Side-chain changes in a minibinder against a Gordonia barstar-domain protein

The target was a protein from Gordonia containing a barstar (barnase inhibitor) domain.

Target sequence: MTTDPEGNRISENDITDTGISDTGIPLARFLHGAGRHEPAVGLWVGTRPPTPPSTYEFREVTGRTMTTRAGLYDTYARAWDFPNYFGRNADAFDECMRELDDPAVDEDSPTPAGYLTDIVDADRLLIADTDLFEWFARSQIRYRDHYRDVAEPHGTFATLLETSHGRRRQLLTRWRRAGVAVVAVGDDHRR

Starting binder, 65 residues: GSPKYIRKIEYAIRYAKRKIARKAAMTEYYKTEQPDPQLTEFYQGQYAYFSRKLRRYQRLLAAAQ

The two are predicted to dock like this:
Amino acid sequence: MTTDPEGNRISENDITDTGISDTGIPLARFLHGAGRHEPAVGLWVGTRPPTPPSTYEFREVTGRTMTTRAGLYDTYARAWDFPNYFGRNADAFDECMRELDDPAVDEDSPTPAGYLTDIVDADRLLIADTDLFEWFARSQIRYRDHYRDVAEPHGTFATLLETSHGRRRQLLTRWRRAGVAVVAVGDDHRR
Amino acid sequence: GSPKYIRKIEYAIRYAKRKIARKAAMTEYYKTEQPDPQLTEFYQGQYAYFSRKLRRYQRLLAAAQ
Repeated sequence: MTTDPEGNRISENDITDTGISDTGIPLARFLHGAGRHEPAVGLWVGTRPPTPPSTYEFREVTGRTMTTRAGLYDTYARAWDFPNYFGRNADAFDECMRELDDPAVDEDSPTPAGYLTDIVDADRLLIADTDLFEWFARSQIRYRDHYRDVAEPHGTFATLLETSHGRRRQLLTRWRRAGVAVVAVGDDHRR
Repeated sequence: GSPKYIRKIEYAIRYAKRKIARKAAMTEYYKTEQPDPQLTEFYQGQYAYFSRKLRRYQRLLAAAQ
């Protein structure tokens, strides 16, 4: 039995103002579910920076450089190494995001198990462009579906959001309005 | 080359072929169905990129066998 005896029960009365648990599910469970049919977007509520398995391609980006359309494109192009001919529009962005698995032929280069983007200061993401935000939010699900169903080999694509505690409610409302489910994700809880 | 290396090249060839086919289709779409010169140029660039990769990998496969 692995139940933490120090009262890890969560009741309706313990849920924060955001309607989301402060403890979150473990990152490994989030990634497993994201590779199937569970939410592919998580709100990081852990006490340490997220550390995915070493088999994941992991990128940290900040919403502070992505308040605008141009900032989103530039930030992601740098983080995920989009090609120099990347046209800065949503269709070109979508295409490049579906090609994170472009193979490098090298006897020592293992195929990644997945791709994880951690957006810090996520409350700043596309605050100046509501329509593009809704497109971007929904696109995270389309990319998850692509890597789960189409990519060979299949992989996991997921996104973590980080923000200050006081901004979580507004952030979740924005993603929920875009129709994208968000789950709380945190550290493994120590016993 | 090793069998693991040959399998990686063969996978990369399959990947490039799928991408070439898609980029050709998207080029035609943005050239004719929904005209957009910037997207046409983008997909033409991607087509060229994956075509160069395919040629390189086919040479690597031949040399590894």

The site on the target was strongly acidic. It ran from helical residues, including Asp91 and Glu95, into a loop bearing Glu99, Asp101, Asp102 and Pro103. Other loops supplied Glu152 and the aromatic pair Tyr85 and Phe86. The binder faced this surface with two helices.

All structures and binding effects described here were predicted by computation, and none was measured. Each variant was made from the running best, initially the starting binder, and compared with it.

Y49F produced weaker predicted binding. Tyr49, on the binder's second helix, had rested against target Tyr85 and hydrogen-bonded to target Asp102. Phenylalanine keeps the ring but lacks the hydroxyl, so losing that bond was a plausible cause, although the variant could not be placed reliably on the target.

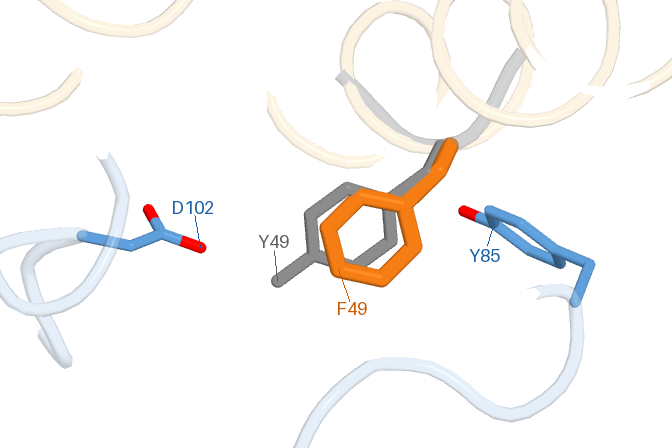
Y49F is shown with the old side chain in gray, the new one in orange, and target Tyr85 and Asp102 in blue. Dashes in these pictures mark polar contacts in a single prediction; a bond that most other predictions lack is treated as absent in the text.

For K23A, the takeaway was that modelled binding deteriorated sharply. Lys23, on the binder's first helix, had formed salt bridges with target Glu95 and Glu99. No dependable bound structure emerged, but alanine has neither the charge nor the reach to serve those carboxylates, which probably explained the loss.

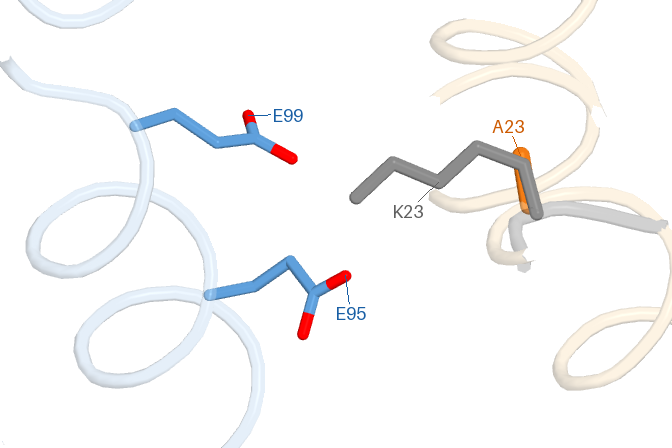
K23A is overlaid on the earlier design's pose beside target Glu95 and Glu99.

The binder carrying Y49V was predicted to underperform the running best by a wide margin. Valine removed both the hydroxyl that had bonded to target Asp102 and the ring that had met target Tyr85. Its own contacts were uncertain. The larger penalty than with phenylalanine suggested that the ring mattered too, though valine's poor fit in helices may have contributed.

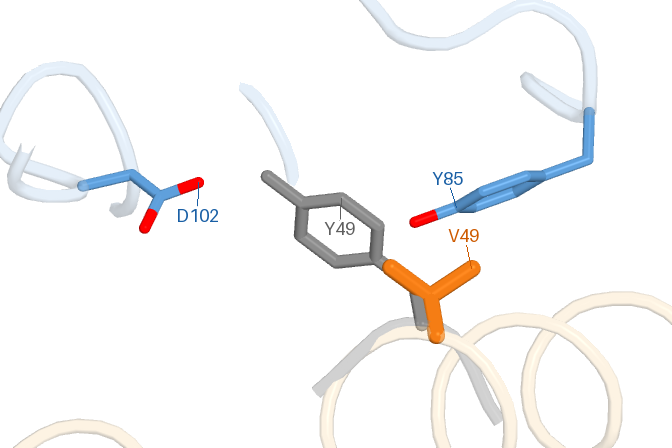
Y49V is superimposed on the earlier design's pose with target Tyr85 and Asp102.

The Y15F variant's affinity was estimated to be lower than that of the running best. On the binder's first helix, Tyr15 had lain against target Asp101, Asp102 and Pro103, hydrogen-bonding to Asp101 and the backbone of Asp102. Phenylalanine preserved the packing but lost the hydrogen bonds, which pointed to the hydroxyl as a useful partner for this polar loop.

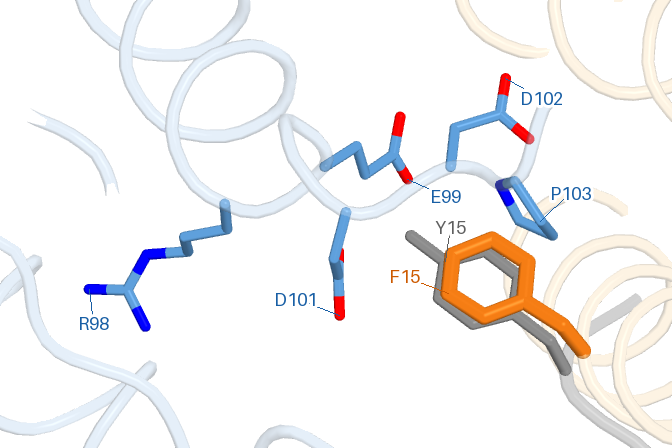
Y15F appears with the target stretch that includes Asp101, Asp102 and Pro103.

F42W+K53M produced much weaker computed binding. On the binder's second helix, Phe42 had nestled among target Tyr85, Phe86, Ala92, Glu95 and Cys96, while binder Lys53 had paired with target Asp102 and bonded to the backbone of Pro103. Tryptophan may have been too bulky, and methionine cannot form a salt bridge. With both changed together and no trustworthy complex, neither could be singled out.

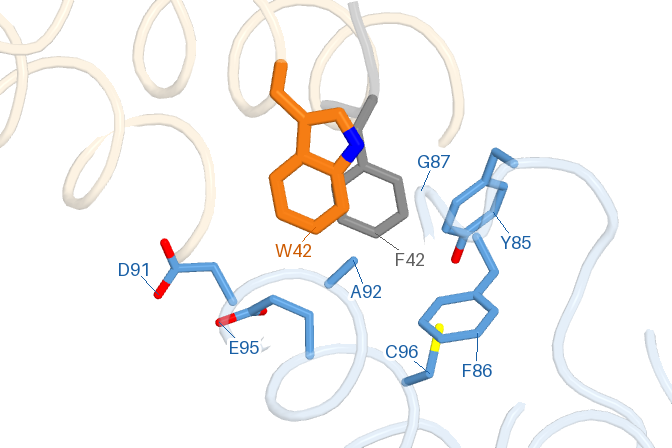
F42W is drawn among target residues including Tyr85, Phe86, Ala92, Glu95 and Cys96.

The prediction for R22Y+Y49V was that binding deteriorated greatly. Arg22, on the binder's first helix, had made a salt bridge with target Glu95, which neutral tyrosine cannot reproduce. The new arrangement was unresolved. Because Y49V alone had already been very costly, this pair said little about Arg22 itself.

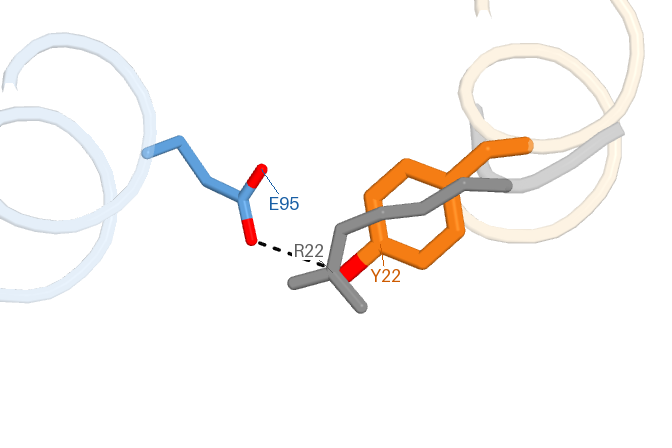
R22Y is shown next to target Glu95.

With A12M+Y49R, the binder fell far short of the running best in predicted binding. Its small first-helix Ala12 had sat against target Pro103, where methionine might have been crowded. Arginine at binder position 49 offered a charge suited to target Asp102 but gave up the ring that had met Tyr85. No reliable placement was obtained, and the two effects could not be separated.

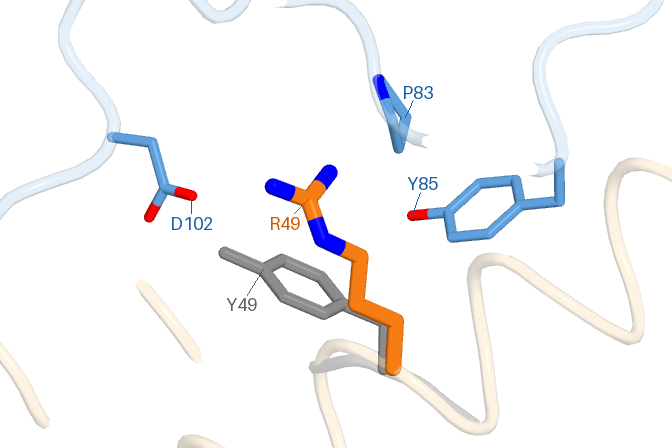
Y49R is laid over the earlier design's pose near target Pro83, Tyr85 and Asp102.

Estimated affinity for the F42I variant was below that of the running best. Isoleucine only grazed target Asn89, abandoning the broad contact that phenylalanine had made around target Tyr85, Phe86 and Cys96. Binder Gln46 also lost its hydrogen bond to target Glu99, although binder Tyr49 gained contact with target Pro83. Hydrophobicity alone seemed insufficient here without the reach and flat shape of the ring.

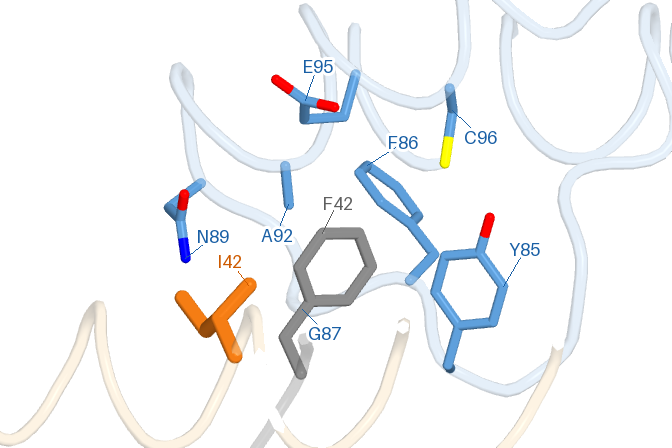
F42I appears with target residues including Tyr85, Phe86, Asn89 and Cys96.

What K19N produced was far weaker modelled binding. Lys19, on the binder's first helix, had lain along target Glu99 and formed a salt bridge with it. Asparagine is shorter and uncharged, so it probably could not maintain that pairing, though the variant's position on the target remained uncertain.

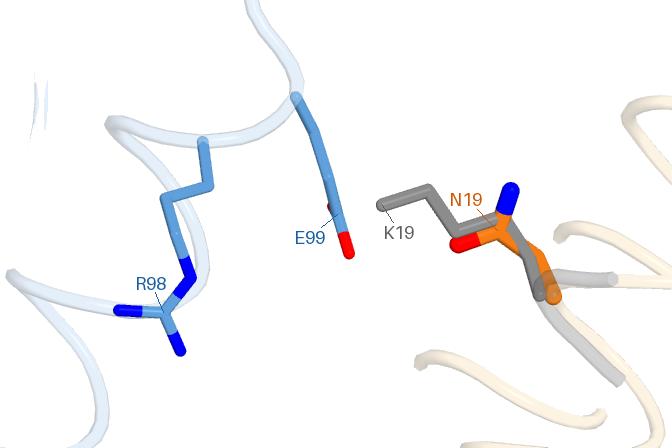
K19N is shown with target Arg98 and Glu99.

The takeaway for A12L+Y15L was a steep decline in predicted binding. Both original binder residues had touched target Pro103, and Tyr15 had also hydrogen-bonded to the same loop. The leucines added bulk at one position and removed a ring and hydroxyl at the other. Either could have spoiled the fit, and there was no credible bound structure to consult.

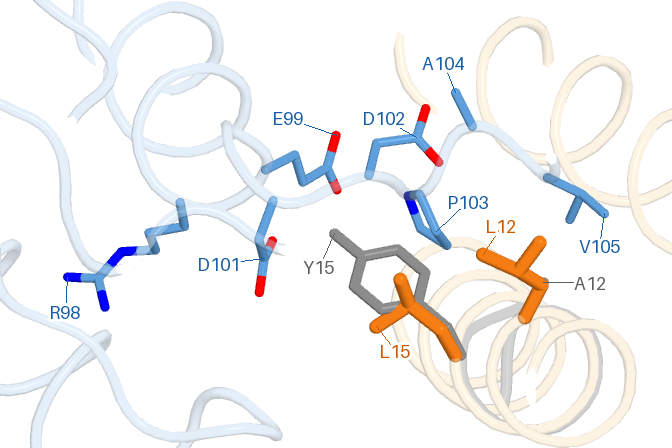
A12L+Y15L is overlaid on the earlier design's pose along target residues including Asp101, Asp102, Pro103 and Val105.

Carrying L39I, the binder was computed to underperform the running best. Its second-helix Leu39 had leaned on target Asp91, which isoleucine scarcely reached, and binder Phe42 lost contact with target Cys96. Leucine and isoleucine are the same size but branch at different points, so shape appeared to matter, both locally and for the neighbouring ring.

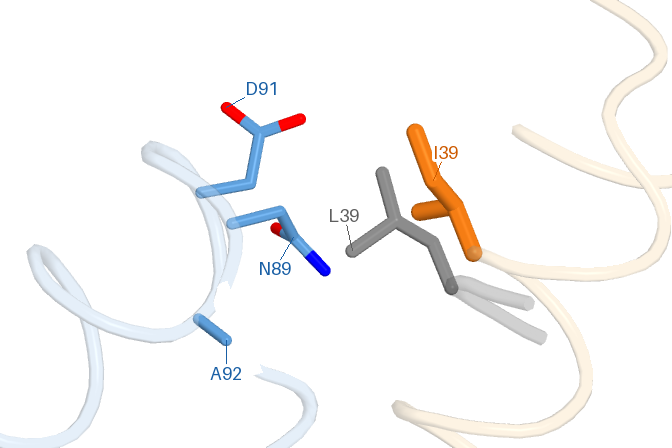
L39I is drawn beside target Asn89, Asp91 and Ala92.

The Y15W+Q46Y variant's affinity was estimated to be lower than the running best's. Tryptophan removed the hydroxyl at binder position 15, beside target Asp101. Tyrosine replaced the binder's second-helix Gln46, which had touched target Tyr85 and hydrogen-bonded to Glu99. The larger rings may have fitted these polar partners poorly, but the complex was too uncertain to show this or to apportion blame.

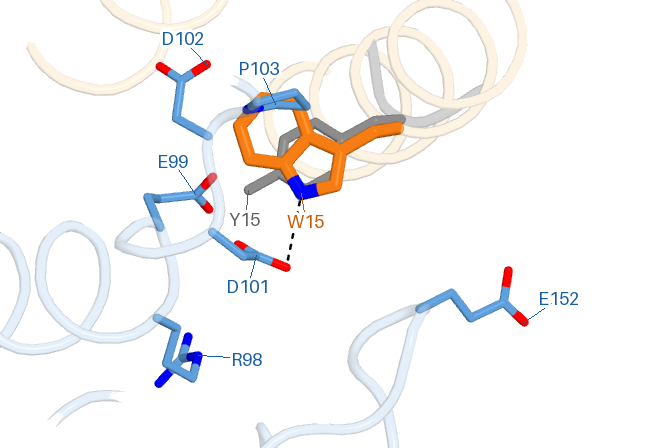
Y15W appears with target residues including Asp101, Asp102, Pro103 and Glu152.

Y11H produced much tighter predicted binding and became the running best, so subsequent variants carried it. Tyr11, on the binder's first helix, had contacted target Pro103, Glu152 and Pro153 and hydrogen-bonded to the backbone of Glu152. Histidine retained only the backbone bond. A smaller polar ring may have sat more comfortably between these loops, but the contacts did not explain so large a gain.

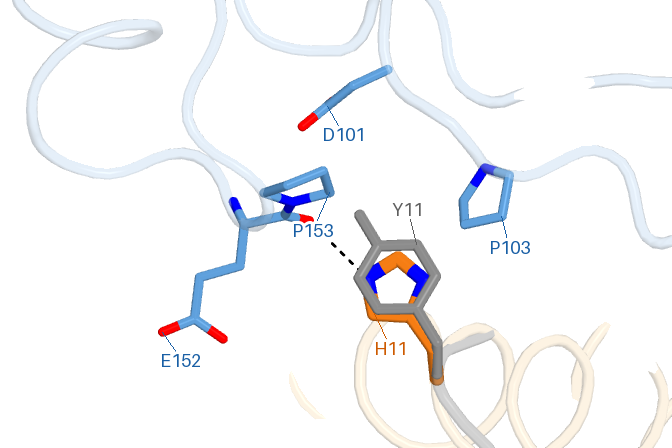
Y11H is shown among target Asp101, Pro103, Glu152 and Pro153.

For S2F+K23I, the computed verdict was that binding deteriorated severely. Ser2, in a binder loop, had made no lasting contact with the target, whereas binder Lys23 had bridged target Glu95 and Glu99. The variant could not be positioned with confidence. Given K23A, the lost charge was the likelier cause, although a cost from S2F could not be excluded.

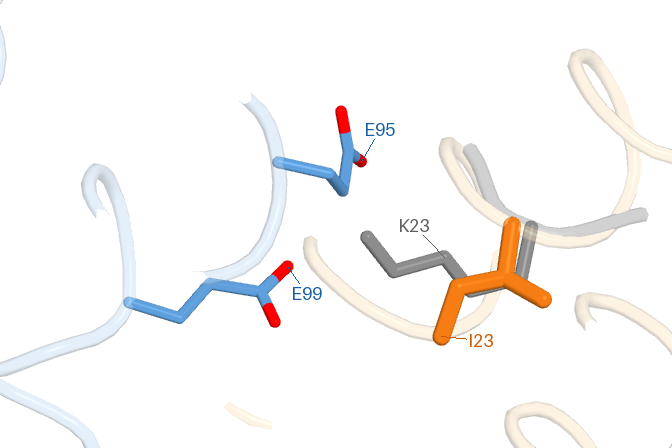
K23I is superimposed on the earlier design's pose with target Glu95 and Glu99.

The binder bearing L39G trailed the running best in modelled binding. Glycine gave up the contact with target Asp91, and the losses spread along the binder's second helix: Phe42 no longer touched target Cys96, and Tyr43 and Gln46 lost their hydrogen bonds to target Glu95 and Glu99, respectively. Together with L39I, this suggested that leucine helped seat the helix. Glycine's flexibility may have added to the problem.

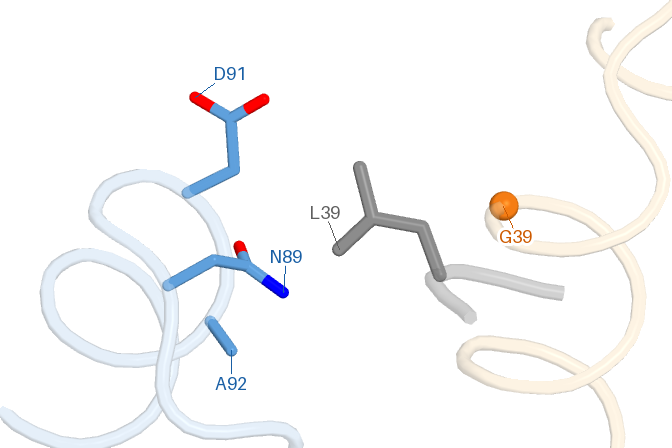
L39G is drawn near target Asn89, Asp91 and Ala92.

The Q38T+T40V variant's affinity was estimated to be higher than that of the running best, and both second-helix mutations were carried forward. Binder Gln38 had hydrogen-bonded to the backbone of target Gly87, whereas threonine rested against that residue. Binder position 40 had no persistent target contact before or after. Elsewhere, binder His11 gained packing against target Glu152, and binder Tyr49 lost its contact with target Tyr85. A compact side chain may have suited the exposed backbone at Gly87, but neither mutation was tested alone.

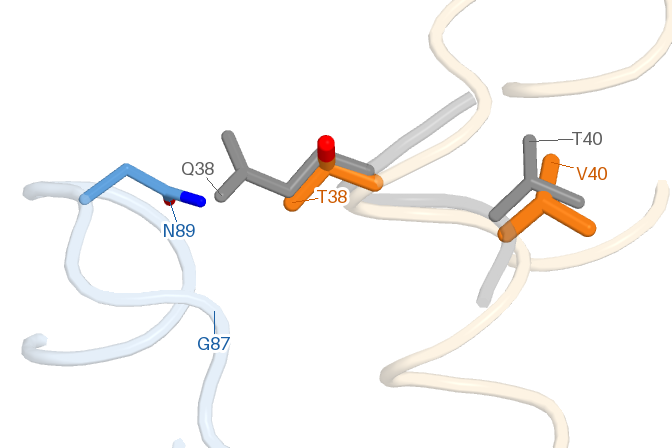
Q38T+T40V appears with target Gly87 and Asn89.

Q46R produced tighter predicted binding and was kept. Binder Gln46 had touched target Tyr85, made a backbone hydrogen bond with it, and hydrogen-bonded to target Glu99. Arginine still touched and bonded to Tyr85, reached target Pro83 as well, and formed a salt bridge with Glu99. Its length and positive charge probably suited a spot where ring surfaces lay beside a carboxylate.

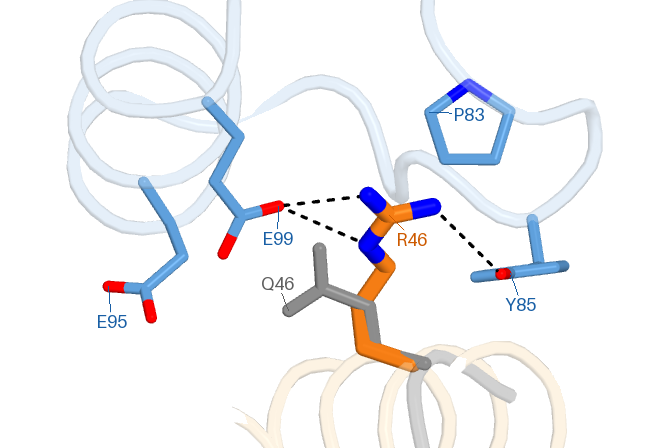
Q46R is shown with target Pro83, Tyr85, Glu95 and Glu99.

The best design overall carried Y11H+Q38T+T40V+Q46R. It was predicted to bind far better than the start, and its interface was modelled with confidence.

Final sequence: GSPKYIRKIEHAIRYAKRKIARKAAMTEYYKTEQPDPTLVEFYQGRYAYFSRKLRRYQRLLAAAQ

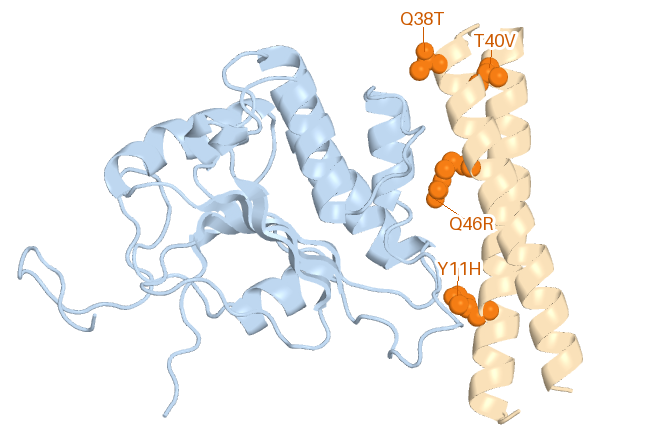
The whole final complex is shown with the target in pale blue, the binder in pale orange, and the side chains changed by Y11H+Q38T+T40V+Q46R as orange spheres.

Taken together, the predictions favored long, positively charged binder side chains facing target Glu95 and Glu99. Single mutations supported Lys19, Lys23 and Arg46. Binder Arg22 and Lys53 also formed salt bridges, with target Glu95 and Asp102 respectively, but were changed only alongside other residues. Along the target's Asp101 to Pro103 loop, the predictions favored tyrosine at binder positions 15 and 49, apparently for both ring and hydroxyl, while histidine was strongly preferred to tyrosine at position 11, beside target Glu152. On the binder's second helix, they favored Phe42 against the patch around target Phe86 and Cys96, Leu39 beside target Asp91, and Thr38 with Val40 as a pair.

The changes to avoid, by these predictions, were neutral replacements for binder Lys19 or Lys23, loss of the hydroxyl at positions 15 or 49, isoleucine at 42, and isoleucine or glycine at 39. Extra bulk at positions 12, 15 and 42 also looked unpromising, though that evidence came only from paired mutations.